# Minibinder mutants against a LytTR family transcriptional regulator

The target was a LytTR family transcriptional regulator from an Acidobacteriota bacterium.

Target sequence: MRRVLEEVRSAAAPPKYLKRLAVKNASHTFILQTDEIDWIGAAGNYVELHVGRETHLIRERLSHLEQKLDPEKFARVHRSTIVRVERIKTLHPLFNGDYLIVLHTGAKLNASRIYQEKLLSLLTE

Starting binder: NREDYRRVLDLVGEFVEEVKSNNLSEEEEQEALLRFRRRVREIPAFALQSGVAAASELALRLLAQ

Here is the predicted structure of the unmutated complex.
Amino acid sequence: MRRVLEEVRSAAAPPKYLKRLAVKNASHTFILQTDEIDWIGAAGNYVELHVGRETHLIRERLSHLEQKLDPEKFARVHRSTIVRVERIKTLHPLFNGDYLIVLHTGAKLNASRIYQEKLLSLLTE
Amino acid sequence: NREDYRRVLDLVGEFVEEVKSNNLSEEEEQEALLRFRRRVREIPAFALQSGVAAASELALRLLAQ
Repeated sequence: MRRVLEEVRSAAAPPKYLKRLAVKNASHTFILQTDEIDWIGAAGNYVELHVGRETHLIRERLSHLEQKLDPEKFARVHRSTIVRVERIKTLHPLFNGDYLIVLHTGAKLNASRIYQEKLLSLLTE
Repeated sequence: NREDYRRVLDLVGEFVEEVKSNNLSEEEEQEALLRFRRRVREIPAFALQSGVAAASELALRLLAQ
């Protein structure tokens, strides 16, 4: 039973994760490749997509976007934050049990205890 | 730091007033939100994304009133 359910779920899953996002601004719509994204932050009714020094807003829930992104490449590290794991430079423990994440771009993000398990498993494999 | 929290509350109030008073388009609201979040990041106690997100959540709650 369990093996059959796992096979059904695997066969029903989309074969690929989201590769592109349409981003709309006042002038035009442009296409952002998900492999350009360093990290994503919740911003009210929007999420901020951080691409180098640039930020873009899309109307989306963070949890909904998380489900569309490759879980081997992106990790939810805080209720407000998804990070692209390969962009992490260093991880520093904090006194309250959180971690400070420093990206290669210099961006600094907080990883809370609740969300650390997936992040740490990706870094140790 | 009490001064940093006061500064954030002032920024929240300014943002909420801008959105409520001016009947902004979705694009104008997005631009106002980006400006607000950038200004919050300049405040040391709120420079991390978790702090900026908390300020944004407060602003959203006040807009819903």

All structures were computational models of the complex, and all binding outcomes were predictions rather than measurements.

Mutant 1. R37K changed an arginine in binder helix 2 that hydrogen-bonded to the backbone of target A42, lay against A43 and formed a salt bridge with E48. In this binder, R37K was predicted to reduce binding sharply, so the starting design remained the baseline. No reliable pose emerged. Lysine kept the charge but probably could not reach both polar partners as arginine's longer, forked side chain did.

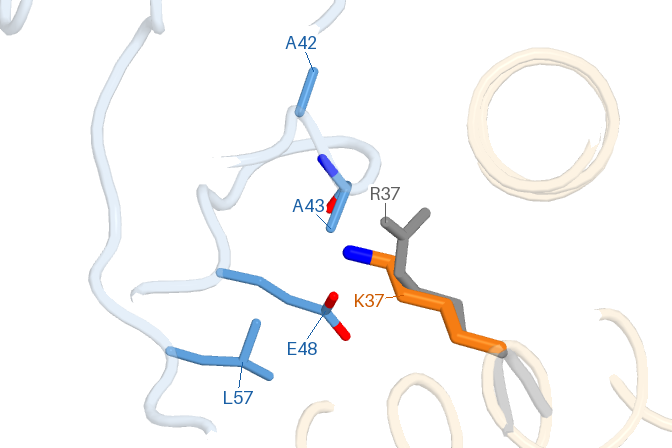
R37K laid onto the earlier pose near target A42, A43 and E48, with the old side chain gray, the new one orange and target residues blue. Each close-up shows one of several predicted models, with close polar atoms joined by dashes; only those that persist from model to model count as bonds in the text.

Mutant 2. L48E altered the binder loop before helix 3, where leucine rested on target K108. Carrying L48E, the binder had a weaker predicted interaction than the baseline, and the mutation was dropped. The model could not place it confidently. Despite the nearby lysine, this spot may favor hydrophobic contact over a negative charge.

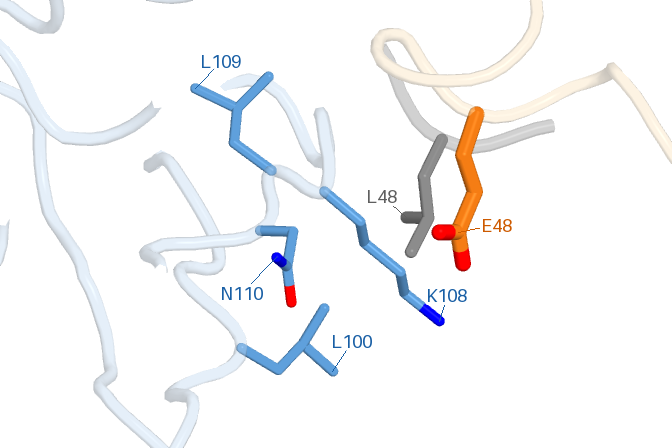
L48E with target L100, K108, L109 and N110.

Mutant 3. Q49L replaced a glutamine in binder helix 3 that packed against target W39 and G41 and hydrogen-bonded to the backbones of A42 and S80. Q49L weakened predicted binding greatly and was not kept. The pose was uncertain, but leucine's side chain cannot form hydrogen bonds, which likely left those backbone groups unsatisfied.

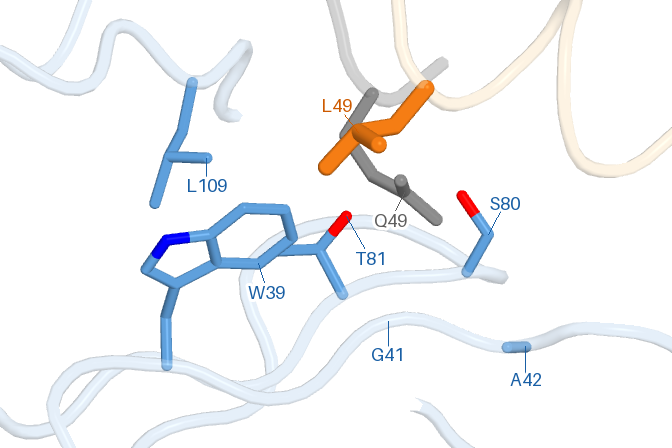
Q49L with target W39, G41, A42 and S80.

Mutant 4. L34F enlarged a binder helix 2 residue that lay against target E48 and L57. Following L34F, predicted binding was much reduced, and the baseline stood. No dependable complex was obtained. The rigid ring may have been too bulky to fit between the helix and the target's strands.

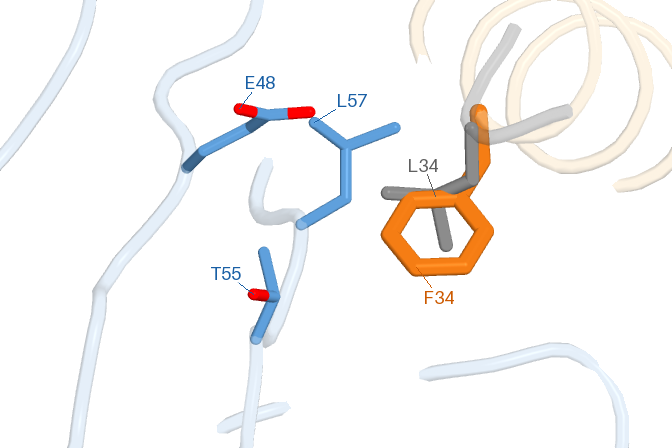
L34F with target E48, T55 and L57.

Mutant 5. E27D and R41M came together in binder helix 2, where E27 touched target A26 and R41 formed a salt bridge with target E48. With both made, recognition of the target was expected to deteriorate, and neither was retained. The binding mode was unresolved. Methionine could not keep the salt bridge and aspartate had less reach, so either could have been responsible.

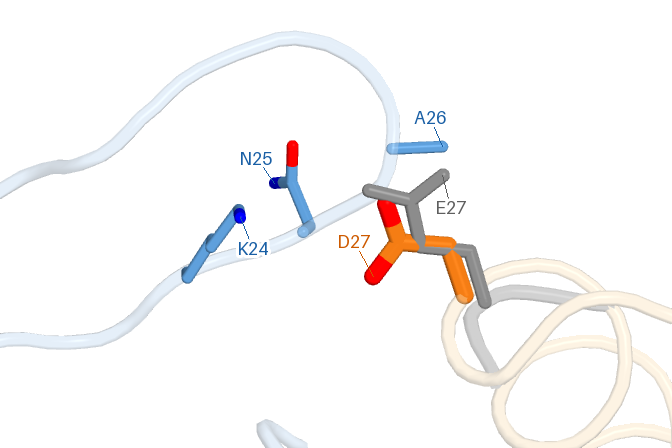
E27D with target K24, N25 and A26.

Mutant 6. R37Y put an aromatic residue in place of the binder arginine that engaged target A42, A43 and E48. Its predicted effect on binding was strongly unfavorable, and it was discarded. Again there was no trustworthy pose. Together with R37K, this suggested that the site needed both arginine's charge and its hydrogen-bonding geometry.

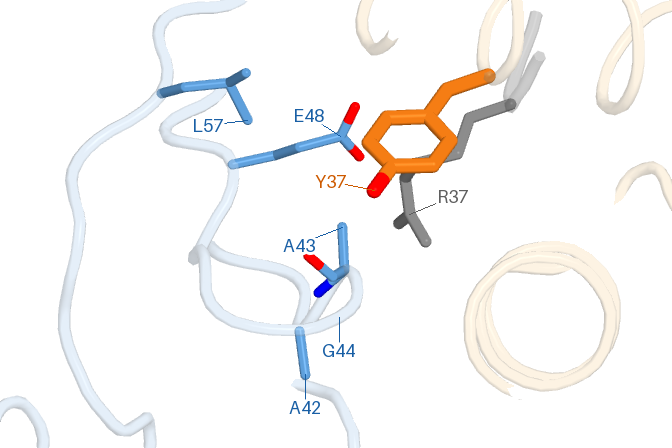
R37Y with target A42, A43 and E48.

Mutant 7. Q49I returned to the binder glutamine that bonded to the backbones of target A42 and S80. In this binder, Q49I cut predicted binding steeply and was set aside. The model did not settle on a pose. As with leucine, a nonpolar side chain apparently could not substitute for the amide.

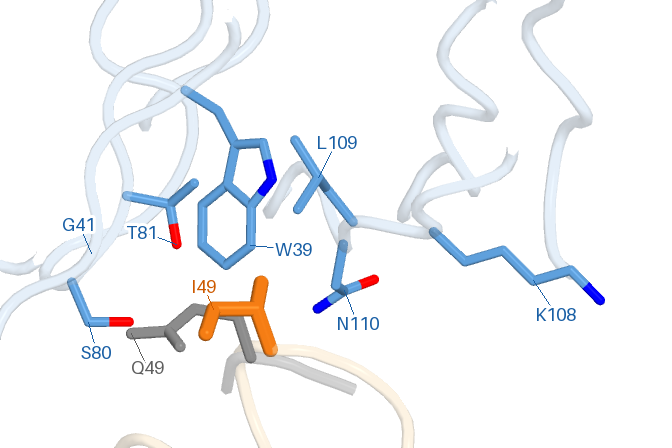
Q49I with target W39, G41 and S80.

Mutant 8. E26I changed a binder helix 2 glutamate that formed a salt bridge with target R59. Carrying E26I, the binder roughly matched the baseline in predicted binding and did not replace it. Isoleucine only grazed target Y46 and R59, suggesting that the salt bridge had contributed little.

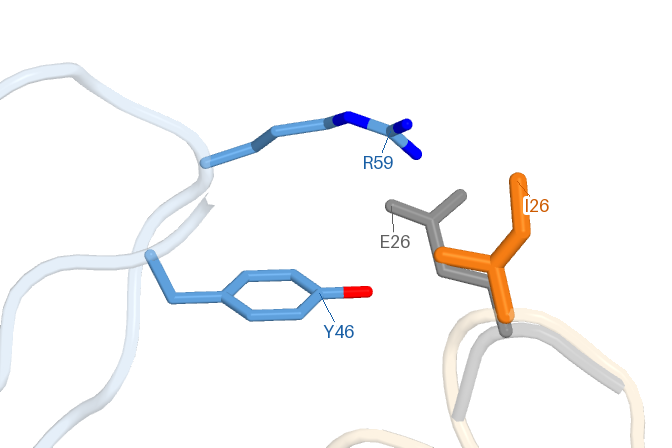
E26I with target Y46 and R59.

Mutant 9. L48M and S50E changed the binder's loop leucine, which touched target K108, and a helix 3 serine, which touched target H78. The pair strengthened predicted binding and became the new baseline. M48 now packed against target L109 and N110, while E50 kept the contact with H78. Longer side chains may have fitted this patch better, though neither mutation was tried alone.

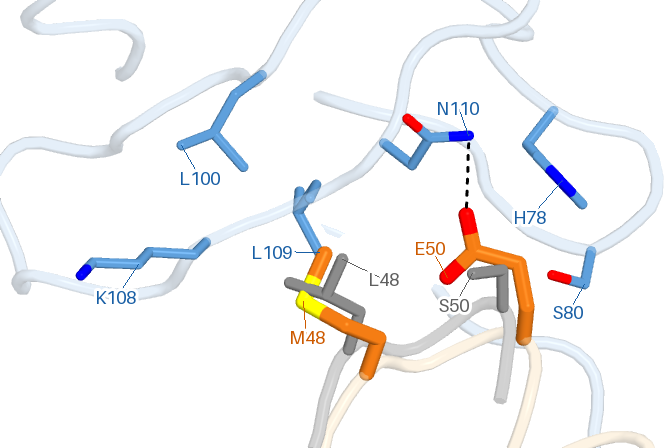
L48M and S50E with target H78, K108, L109 and N110.

Mutant 10. M48L and E50T replaced the binder residues that met target L109 and N110, and H78, respectively. Following these mutations, predicted binding was reduced, so M48 and E50 stayed. Leucine went back to target K108, and threonine touched H78 and N110. This was consistent with a preference for longer side chains, without showing which position mattered more.

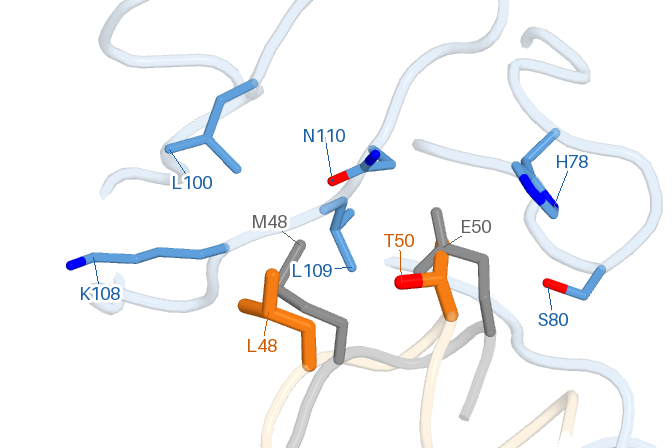
M48L and E50T with target H78, K108, L109 and N110.

Mutant 11. Q30M changed a binder helix 2 glutamine lying on target Y46 and L57. With Q30M made, recognition of the target was expected to improve, and the mutation joined the baseline. Methionine kept both contacts and reached target I58, while binder E29 gained a hydrogen bond to Y46. A flexible, nonpolar side chain probably suited this hydrophobic patch better than an amide.

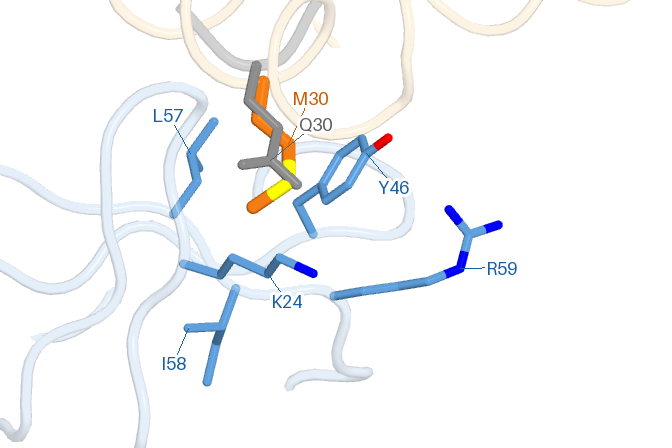
Q30M with target Y46, L57 and I58.

Mutant 12. E27Q and E50S removed two binder charges. In the baseline, E27 lay along target K24, N25 and A26 and formed a salt bridge with K24, while E50 touched H78 and hydrogen-bonded to N110. The predicted effect on binding was highly unfavorable, and both glutamates were retained. Q27 traded the salt bridge for a hydrogen bond to the K24 backbone, and S50 scarcely reached the target. Binder E29 and L60 also lost target Y46, and binder M30 lost I58. Either mutation could have loosened the interface.

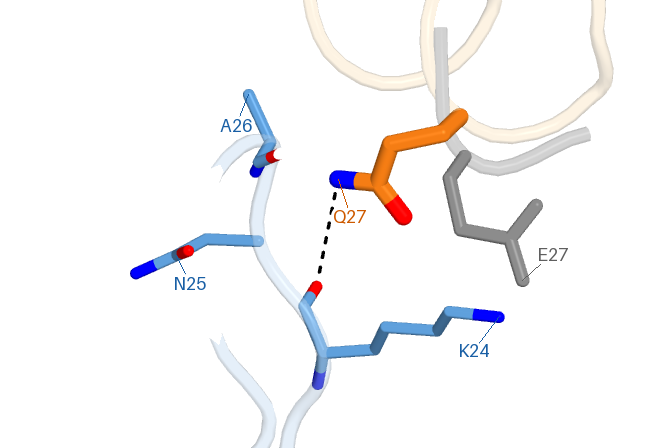
E27Q with target K24, N25 and A26.

Mutant 13. Q49E and L60I both lay in binder helix 3. Q49 bonded to the backbones of target A42 and S80, and L60 rested on target G44 and Y46. In this binder, the pair reduced predicted binding severely and was rejected. E49 touched target W39 and L109, but lost both backbone bonds and sat close to the like-charged target E48. I60 kept only G44, and binder E29 and S56 lost their contacts with target Y46 and A43. Repulsion and the missing bonds were plausible causes, though L60I may have contributed.

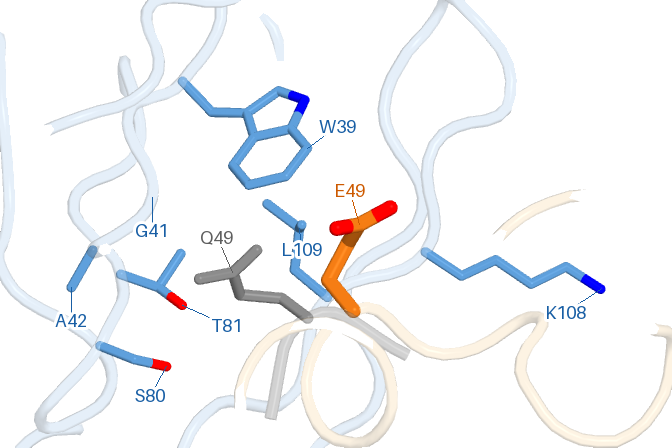
Q49E with target W39, A42, S80 and L109.

Mutant 14. E29Q neutralized the binder helix 2 residue that hydrogen-bonded to target Y46. Carrying E29Q, the binder had about the same predicted affinity as the baseline, which was kept. Q29 made no lasting contact, but binder E26 took over the bond to Y46, perhaps compensating. Binder E57 lost its salt bridge with target R79, and binder L60 lost G44, at little apparent cost.

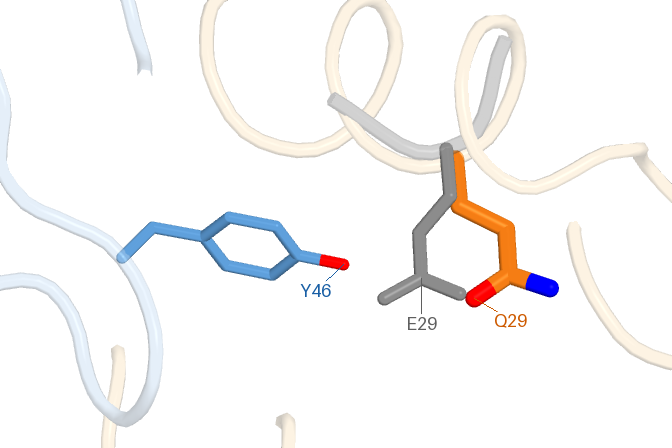
E29Q with target Y46.

Mutant 15. L24Y changed a residue in the binder loop before helix 2 that had no stable contact with the target. L24Y strengthened predicted binding and entered the baseline. Tyrosine made no stable contact either, and binder M30, E57 and L60 lost their contacts with target I58, R79 and G44, respectively. The contacts did not explain the gain.

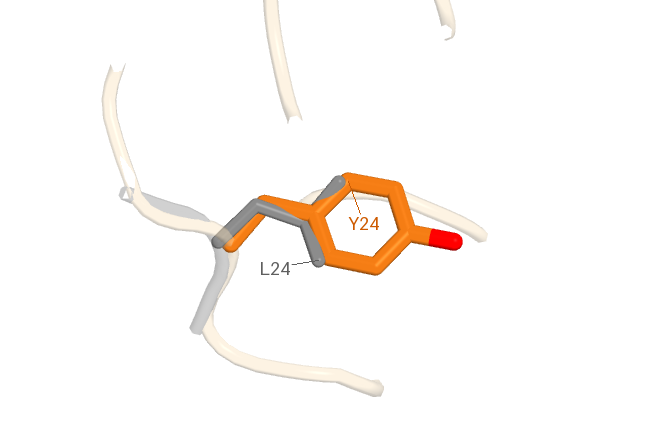
L24Y, with no target residue close enough to be drawn.

Mutant 16. E31F and M48V changed a binder helix 2 glutamate that hydrogen-bonded to the backbone of target A26, and the loop methionine on target L109 and N110. Following these mutations, predicted binding was greatly reduced, and neither was carried forward. F31 lay against target N25 and A26 without the bond, binder E27 stopped packing on K24 and N25, and V48 made no consistent contact. Valine was probably too short, but the two effects could not be separated.

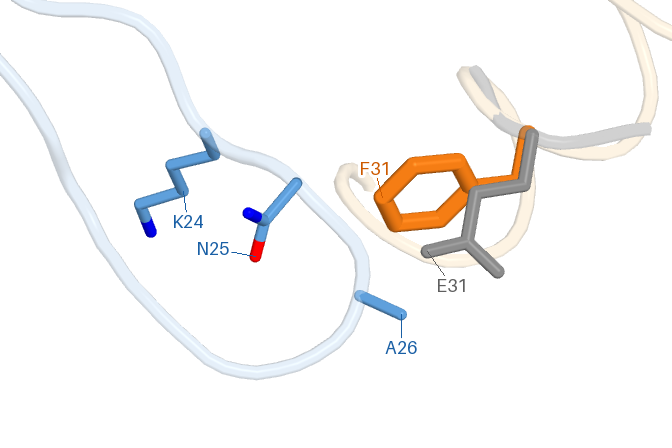
E31F with target K24, N25 and A26.

Mutant 17. E29R and Q49H replaced the binder's hydrogen-bond partners for target Y46 and for the A42 and S80 backbones. With both made, recognition of the target was expected to deteriorate markedly, and the baseline was unchanged. R29 only brushed Y46. H49 kept the W39 and G41 contacts and the S80 bond but lost the A42 bond, and binder M48 lost target L109. Histidine seemed an incomplete substitute for glutamine, although E29R may have shared the blame.

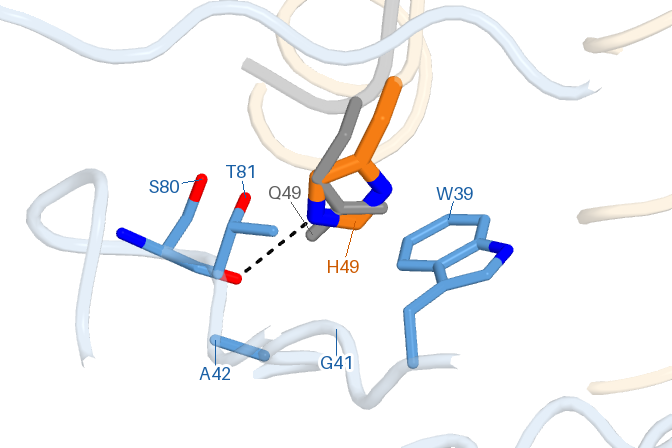
Q49H with target W39, G41, A42 and S80.

The best design was mutant 15, carrying L24Y, Q30M, L48M and S50E. Its interface was modelled with confidence, and its predicted binding was far better than that of the start.

Final binder: NREDYRRVLDLVGEFVEEVKSNNYSEEEEMEALLRFRRRVREIPAFAMQEGVAAASELALRLLAQ

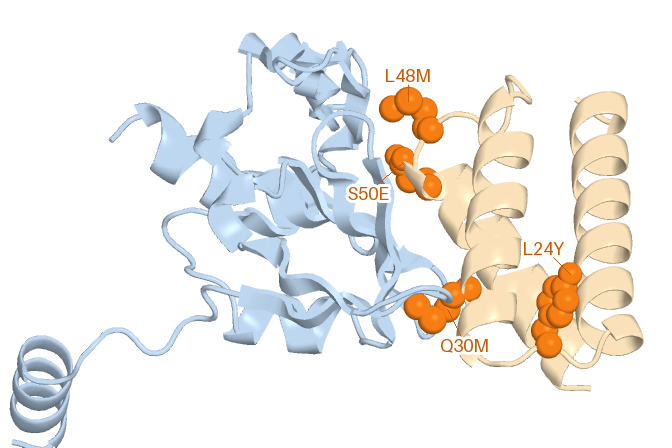
The final complex, with the target pale blue, the binder pale orange and side chains that differ from the start as orange spheres.

The predictions favored two polar anchors on the binder: arginine at 37, engaging target E48 and the A42 backbone, and glutamine at 49, bonding to the A42 and S80 backbones. Every mutant that altered either fared far worse. Around target Y46 and L57 they favored flexible hydrophobic side chains, with methionine at binder position 30 and leucine at 34, beside the untested L33. Binder M48 and E50 were favored as a pair, reaching target L109, N110 and H78, and Y24 helped for reasons unknown.

The predictions argued against an aromatic ring at binder position 34, a negative charge at 48 and nonpolar residues at 49. Binder E27, E31, R41 and L60 were changed only in unfavorable pairs, so keeping them was the cautious choice. Positions 26 and 29 each tolerated a single mutation and appeared to offer more freedom.